# Mutational analysis of a minibinder against an Actinomycetota HIT domain-containing protein

The target is a HIT domain-containing protein from Actinomycetota.

Target sequence: MPSVFSKIISGDLPGHFVWKDELSVAFLSINPIASGHTLVIPKLEVDHWLDLPPEINAHLVQLAQIIGNAQMVAFNPLRVGMIIAGLEVPHTHLHVIPMEGMQDLDFSRATITADQSELSSNALLLRNTLESNGHSTGL

Starting minibinder: GKRSFEFKVDDDMSDEEIKEFLLQFARFALGNPSDVEFGKEDDDEDDYISYYLYATNGRTGNEVEIKLLKKKQ

The two are predicted to dock like this:
């Protein structure tokens, strides 16, 4: 049974994508801790990140850095934080989060922002910023 | 706040597989839900079996309602 994230990657479920390449995708969290909270996800469905091929893990971290640089421009946070937890969906994903403080790494503070227009606007802003930074998003 | 989602699937998923999928989506949408209710409606006159999951995150008060339509084969 494919994970929810594999269904989003395949297009069977909708997603607010900001990046697609041969190994990975990135799309916004629909339960964001902060505006611009992005998930960096391998196309290869592996539950625990420690079980991924090392070259895929390296690619994910490189992509997370690219996303984080765009977040610094787009959302002007104090820092960009990164967490690998993986207990909600059994498919490796890196949380890349614009932070104003340590509270923005607390999943219990995730917002209810289900507003599709806000998520679409943030995804468009990130895609435009990534392209302004010189990247082809693959979208 | 409360959000509602509706999906159609063609996959040959069992009731247990659908429940697990809806739970994954609920965790993605809410974080760790504290209350979950699962339902199934199979009306002989419909071309689809309807599955429902209602979930609440007790820490945030957020709720989701998820409806999944599986086409009868």
């Amino acid at each position: 049974m494919p994970s929810v994230f594999s269904k989003i990657i395949s297009g069977d479920l909708p997603g607010h994508f900001v990046w697609k390449d041969e190994l990975s995708v990135a799309f916004l969290s629909i339960n964001p801790i902060a505006s611009g909270h992005t998930l960096v996800i391998p196309k290869l469905e592996v539950d625990h990140w420690l079980d991924l091929p090392p070259e895929i893990n390296a690619h994910l971290v490189q992509l997370a850095q690219i996303i984080g640089n765009a977040q610094m421009v787009a959302f002007n946070p104090l820092r960009v934080g990164m967490i690998i937890a993986g207990l909600e969906v059994p498919h490796t994903h890196l949380h890349v989060i614009p932070m104003e403080g340590m509270q923005d790494l607390d999943f219990s503070r995730a917002t209810i922002t289900a507003d599709q227009s806000e998520l679409s606007s943030n995804a468009l802003l990130l895609r435009n910023t990534l392209e302004s930074n010189g990247h082809s998003t693959g979208l | 706040g409360k959000r509602s989602f509706e999906f159609k699937v063609d996959d040959d998923m069992s009731d247990e597989e659908i429940k697990e999928f809806l739970l994954q989506f609920a965790r993605f949408a809410l974080g760790n839900p504290s209350d979950v209710e699962f339902g199934k409606e199979d009306d002989d006159e419909d071309d689809y079996i309807s599955y429902y999951l209602y979930a609440t995150n007790g820490r945030t008060g957020n709720e989701v309602e998820i409806k999944l339509l599986k086409k009868k084969q």

All structures and rankings here are computational predictions, not laboratory measurements.

## 1. L30A

Binder Leu30, in the first helix, forms a backbone hydrogen bond with target Asn31. With alanine here, the variant ranks lower than the starting design, which remains the baseline.

Ala30 only grazes Asn31. Binder Phe28 loses target Phe27, while binder Phe25 gains target Leu13 and binder Asn62 bonds to the backbone of target Ala110. Since the lost hydrogen bond uses the main chain, leucine probably helps indirectly, by positioning the helix.

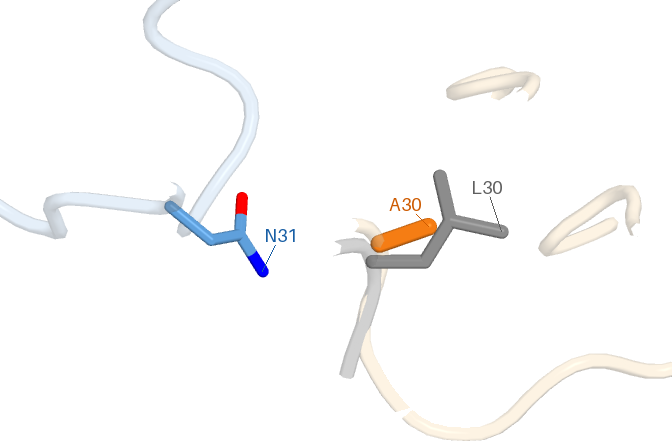
L30A beside target Asn31, with the old side chain in gray, the new one in orange and target residues in blue. Dashes in these pictures mark polar contacts in a single prediction; the text counts only contacts that most of the models share.

## 2. D11M and F28L

Binder loop residue Asp11 forms a salt bridge with target Lys7. Binder Phe28, in the first helix, packs against target Phe5, Ile8, Phe27, Ile30 and Leu39. The double mutant ranks far lower and is discarded.

It yields no reliable pose. Methionine cannot form the salt bridge, and leucine may underfill the hydrophobic pocket, but their effects cannot be separated.

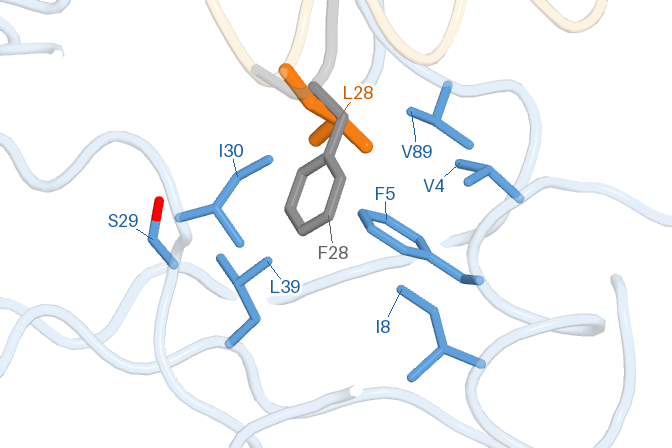
F28L among target Val4, Phe5, Ile8, Ser29, Ile30, Leu39 and Val89.

## 3. V9I and T60N

Binder Val9, in the first strand, has no consistent target contact, and loop residue Thr60 brushes target Ser108 and Ala110. Together, the mutations rank higher, and this variant becomes the baseline.

Ile9 also lacks a steady contact, while Asn60 lightly touches target Ala110 and Thr111. Such marginal contacts do not explain the gain, and neither mutation can be credited alone.

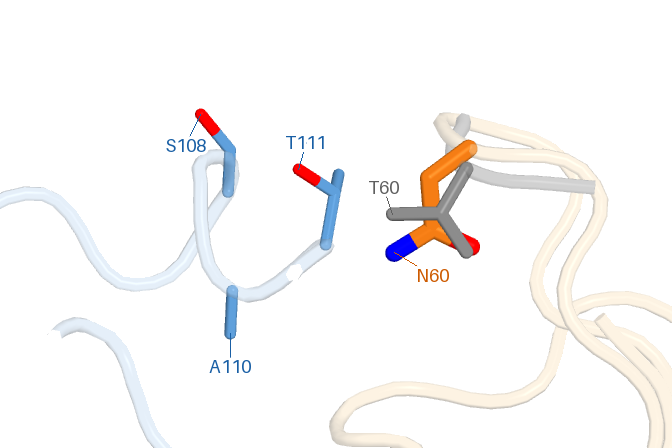
T60N near target Ser108, Ala110 and Thr111.

## 4. F21L

In the first helix, binder Phe21 rests against target Met1, Val4, Lys7 and Leu13. Leucine at this position ranks higher and joins V9I and T60N in the baseline.

Leu21 keeps only Val4 and Lys7, while binder Phe28 now also reaches target Ser29. A smaller side chain that still covers Val4 may let the helix settle more snugly.

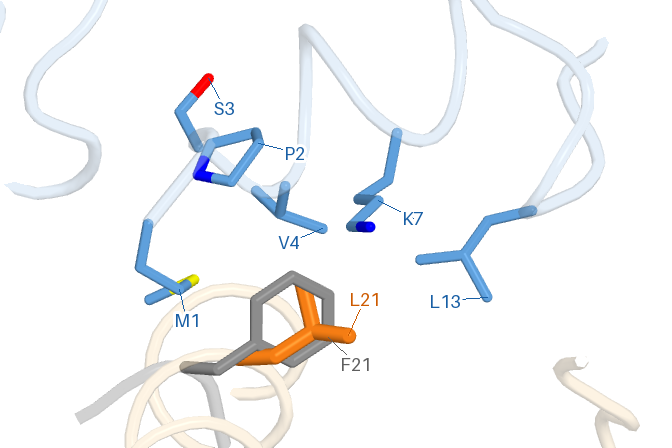
F21L with target Met1, Pro2, Ser3, Val4, Lys7 and Leu13.

## 5. R59Y

Binder Arg59 lies in a loop and makes glancing contact with target Ser108. The tyrosine variant ranks about level with the baseline and is not adopted.

Tyr59 finds no steady partner, and a hydrogen bond that binder Asn60 makes in the baseline, to the backbone of target Ala110, disappears. Neither interaction seems to contribute much.

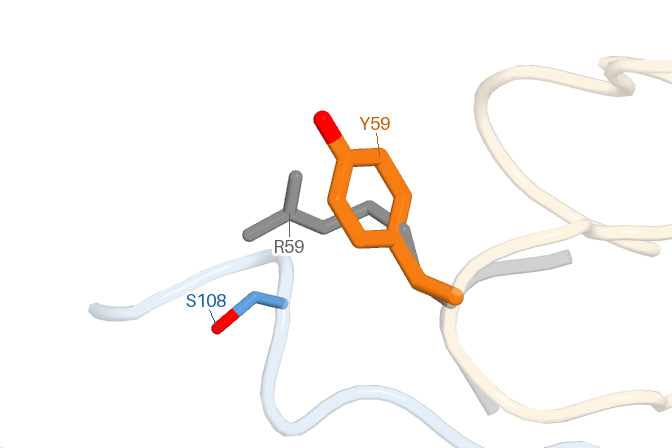
R59Y next to target Ser108.

## 6. F7Y and A29F

Binder Phe7, in the first strand, lies against target Leu13 and Pro14, while Ala29 in the first helix packs against target Ile30. This pair ranks far below the baseline, which is retained.

No dependable pose emerges. A phenyl ring may not fit where alanine's methyl group meets Ile30, although the hydroxyl added at position 7 could also disturb a nonpolar contact.

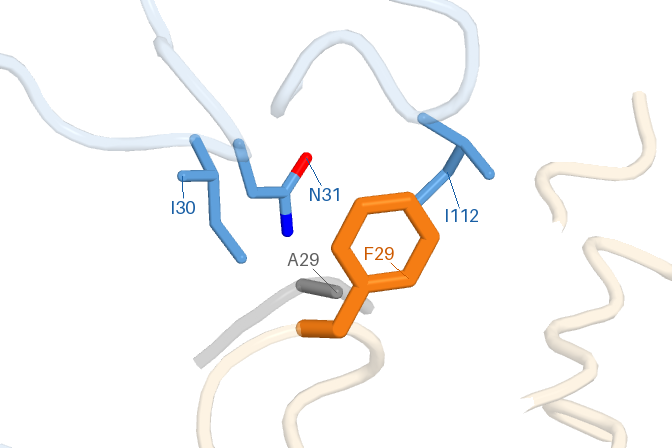
A29F near target Ile30, Asn31 and Ile112.

## 7. N32P and R59Y

Binder loop residues Asn32 and Arg59 lightly touch target Glu88 and Ser108, respectively. Mutating both leaves the ranking essentially unchanged, so the baseline stands.

Pro32 has no persistent target contact, and this time Tyr59 packs against Ser108. The closer contact brings no net benefit, consistent with both positions being peripheral.

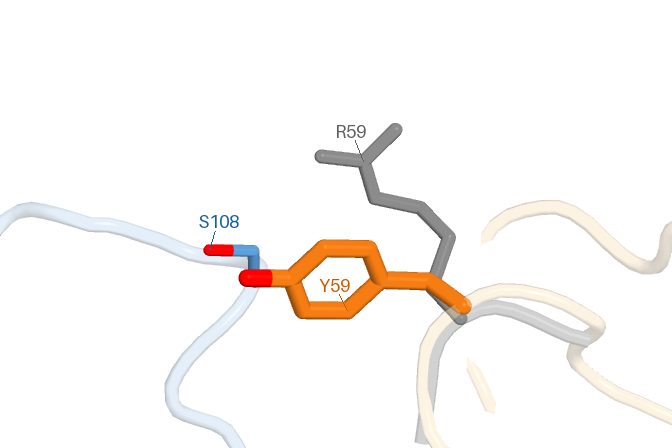
R59Y alongside target Ser108.

## 8. A29M and L30F

These helix neighbors meet adjacent target residues: binder Ala29 packs against Ile30, and binder Leu30 bonds through its backbone to Asn31. With both enlarged, the variant ranks much lower and is dropped.

The complex cannot be modelled with confidence. Crowding against this target loop is plausible. A larger residue at position 29 is shared with variant 6, but neither variant isolates it.

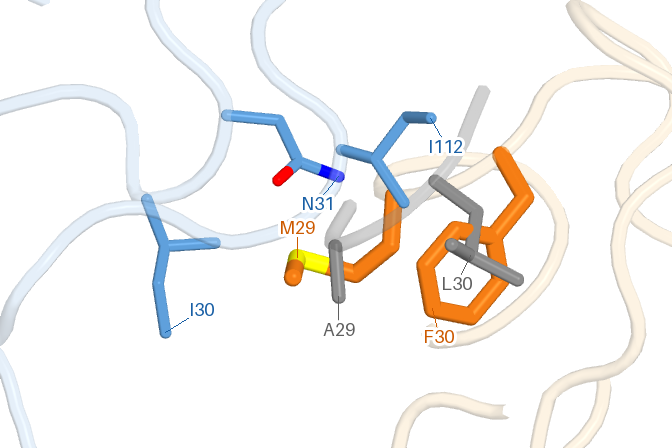
A29M and L30F facing target Ile30, Asn31 and Ile112.

## 9. N62F

Binder Asn62, in the fourth strand, skims target Ala110, Thr111 and Thr113. The phenylalanine variant ranks far lower, leaving the baseline in place.

Phe62 only brushes Thr113, against which binder Arg3 now packs. Hydrogen bonds are lost from binder Arg3 to target Ile30, from binder Leu30 to target Asn31, and from binder Asn60 to target Ala110. The bulky ring appears to shift the binder, so even a lightly contacting position can have little room to spare.

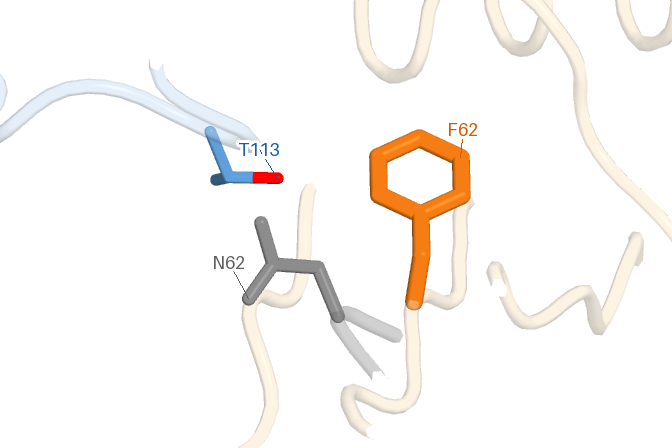
N62F near target Thr113, with the previous binder superposed on the new pose.

## 10. F5Y

In the first strand, binder Phe5 makes slight contact with target Ile30 and Gln116. Tyrosine ranks much the same and is not carried forward.

Tyr5 keeps the same faint contacts. Its hydroxyl apparently has room but finds no useful partner.

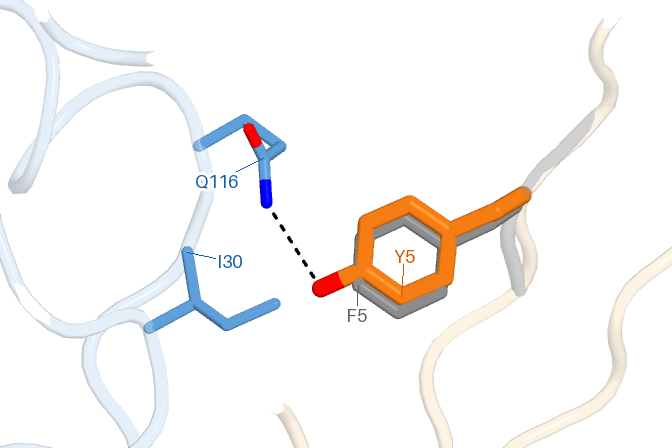
F5Y with target Ile30 and Gln116.

## 11. F5W and L21T

Binder Phe5 grazes target Ile30 and Gln116, and binder Leu21 packs against target Val4 and Lys7. The combination ranks far lower than the baseline and is set aside.

Trp5 packs against Ile30, but Thr21 retains only Lys7. Binder Asp11 loses its salt bridge to Lys7, binder Met13 leaves target Met1, and binder Asn60 loses its hydrogen bond. Threonine, short and polar, with a modest helix propensity, may loosen the hold on the target's N-terminal region, though tryptophan could also be responsible.

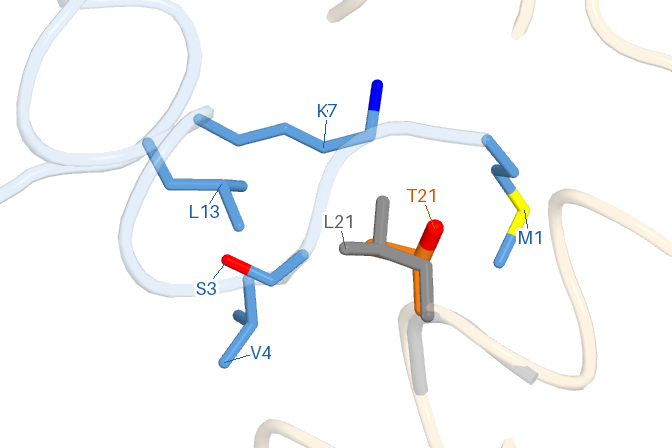
L21T with target Met1, Ser3, Val4, Lys7 and Leu13.

## 12. N32P

The proline mutation now appears alone, replacing binder loop residue Asn32 and its fleeting contact with target Glu88. The variant ranks on a par with the baseline, which is kept.

Pro32 makes no steady contact, and binder Asn60 again loses its bond to target Ala110. The loop seems to tolerate proline, and that bond again looks dispensable.

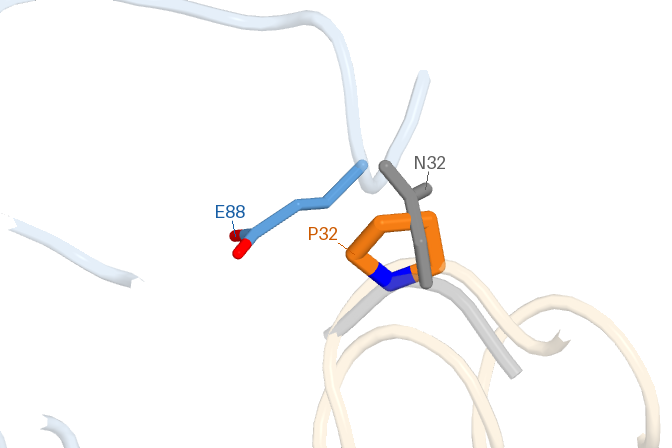
N32P near target Glu88.

## 13. F25W and L30V

Within the first helix, binder Phe25 packs against target Val4 and Ile30, and binder Leu30 makes its backbone hydrogen bond to target Asn31. The double mutant ranks about the same, and neither mutation is kept.

Trp25 extends the packing to target Ile8, Leu13 and Pro14, whereas Val30 loses the hydrogen bond and only grazes target Asn31 and Ile112. Broader hydrophobic coverage may offset a cost at position 30, like that seen with alanine, but both mutations could simply be neutral.

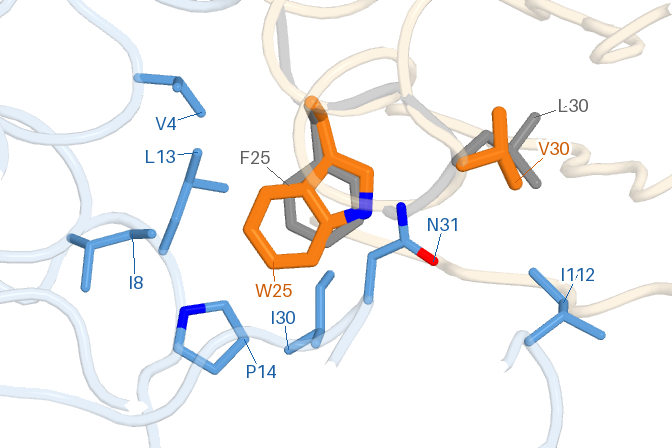
F25W and L30V with target Val4, Ile8, Leu13, Pro14, Ile30, Asn31 and Ile112.

## 14. R3E and L30K

Binder Arg3, in the first strand, hydrogen-bonds to the backbone of target Ile30, next to the bond between binder Leu30 and target Asn31. This variant ranks far lower and is not retained.

Glu3 instead lies against target Ile112 and Thr113, and Lys30 bonds to the Ile112 backbone. Binder Phe28 loses target Ser29, and binder Asn60 its hydrogen bond. Glutamate cannot replace arginine as a donor to a backbone carbonyl. As with N62F, losing both bonds to the target's Ile30–Asn31 segment is a likely cause, though each mutation's share is unknown.

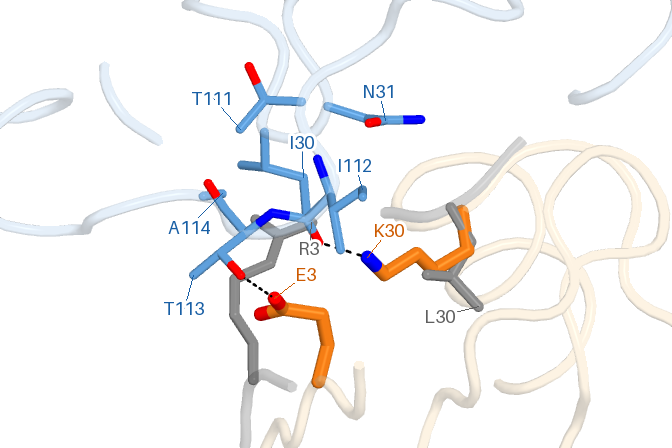
R3E and L30K with target Ile30, Asn31, Thr111, Ile112, Thr113 and Ala114.

## 15. L21M and R27K

Binder Leu21 contacts target Val4 and Lys7. Further along the helix, Arg27 packs against target Glu88 and hydrogen-bonds to its backbone. Although both mutations are conservative, the variant ranks much lower, and the baseline is unchanged.

Met21 keeps Lys7 but, like Thr21, loses Val4. Lys27 still lies against Glu88 without the hydrogen bond, perhaps because it lacks arginine's reach and broad donor group. Either loss could contribute.

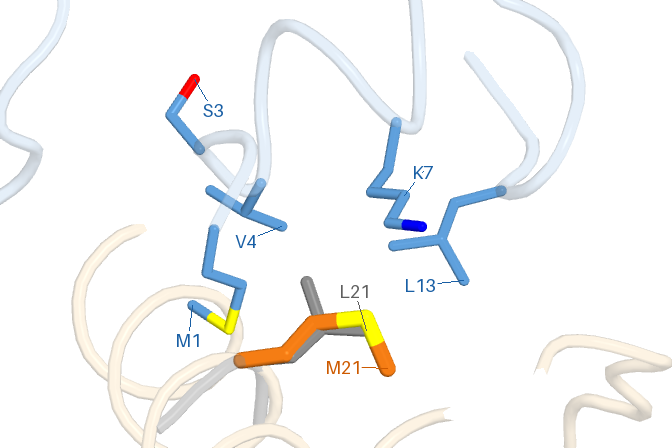
L21M with target Met1, Ser3, Val4, Lys7 and Leu13.

## 16. A29L

The methyl group of binder Ala29 sits against target Ile30. Replacing it with leucine's side chain gives a variant that ranks far lower and is discarded.

No reliable pose is obtained. As a single mutation, this points to a tight space limit at position 29. The same limit could account for variants 6 and 8, without showing that their other mutations are harmless.

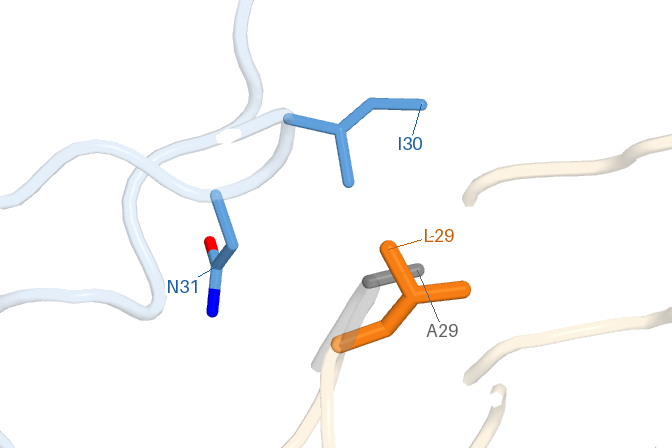
A29L beside target Ile30 and Asn31.

## 17. R27L

Binder Arg27 both packs against target Glu88 and bonds to its backbone. With leucine here, the design ranks lower, so arginine stays.

Leu27 preserves the packing but has no side-chain donor. Lysine also lost the bond despite keeping the positive charge, suggesting that arginine's hydrogen-bonding geometry matters here.

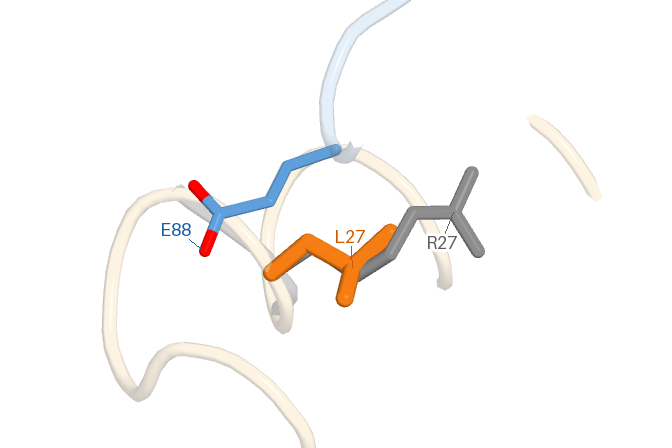
R27L beside target Glu88.

## 18. Q24R and R59H

Binder Gln24, in the first helix, bonds to the backbone of target Val4 and packs against Val4 and Pro90. Binder loop residue Arg59 just reaches target Ser108. The pair ranks far below the baseline and is not adopted.

The prediction settles on no trustworthy pose. Since position 59 tolerates tyrosine, Q24R is the likelier cause: a longer, charged side chain may not fit glutamine's niche. Histidine's role is not tested separately.

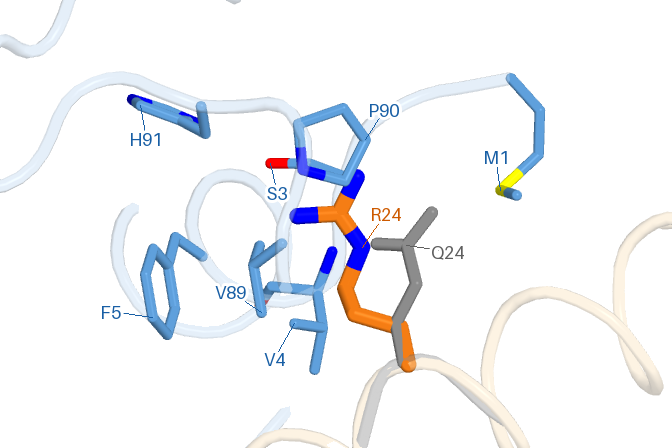
Q24R with target Met1, Ser3, Val4, Phe5, Val89, Pro90 and His91, with the variant superposed on the baseline pose.

## Final design and interface requirements

The best design is variant 4, carrying V9I, F21L and T60N. It ranks far higher than the starting design, and its interface is predicted with confidence.

Final sequence: GKRSFEFKIDDDMSDEEIKELLLQFARFALGNPSDVEFGKEDDDEDDYISYYLYATNGRNGNEVEIKLLKKKQ

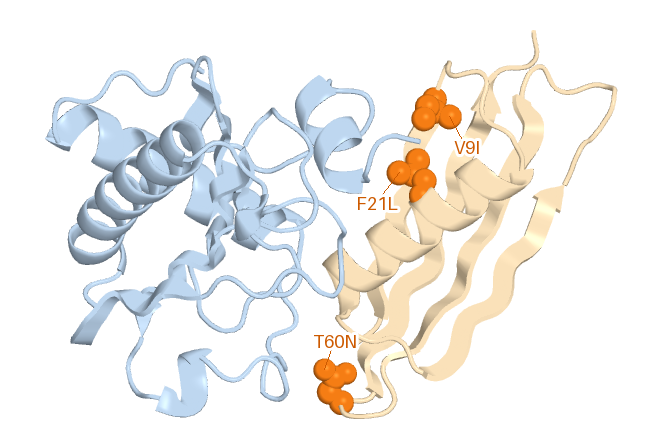
The final complex, with the target in pale blue, the binder in pale orange and side chains that differ from the start as orange spheres.

The predictions favor a helix that presents a closely fitted hydrophobic face. Binder Phe28 occupies the pocket around target Phe5, Ile8, Phe27, Ile30 and Leu39, although its mutation is never tested alone. Binder Phe25 covers target Val4 and Ile30, and tryptophan appears to fit there too. Position 21 favors leucine against target Val4 and Lys7, while position 29 favors a side chain as small as alanine's. From the adjoining sheet, binder Phe7 covers target Leu13 and Pro14.

Around this core, the favored polar contacts are mostly with the target's main chain: binder Arg3 to Ile30, binder Gln24 to Val4 and binder Arg27 to Glu88. Binder Leu30 adds a backbone bond to target Asn31, and binder Asp11 a salt bridge to target Lys7. Binder positions 32 and 59 appear permissive, and position 5 accepts tyrosine.

The predictions disfavor bulk at binder positions 29 and 62, alanine at 30, leucine at 27, and combinations that lose target Val4 or the hydrogen bonds to target Ile30 and Asn31. Against this target, they favor a close fit with those bonds intact over simply adding contact area.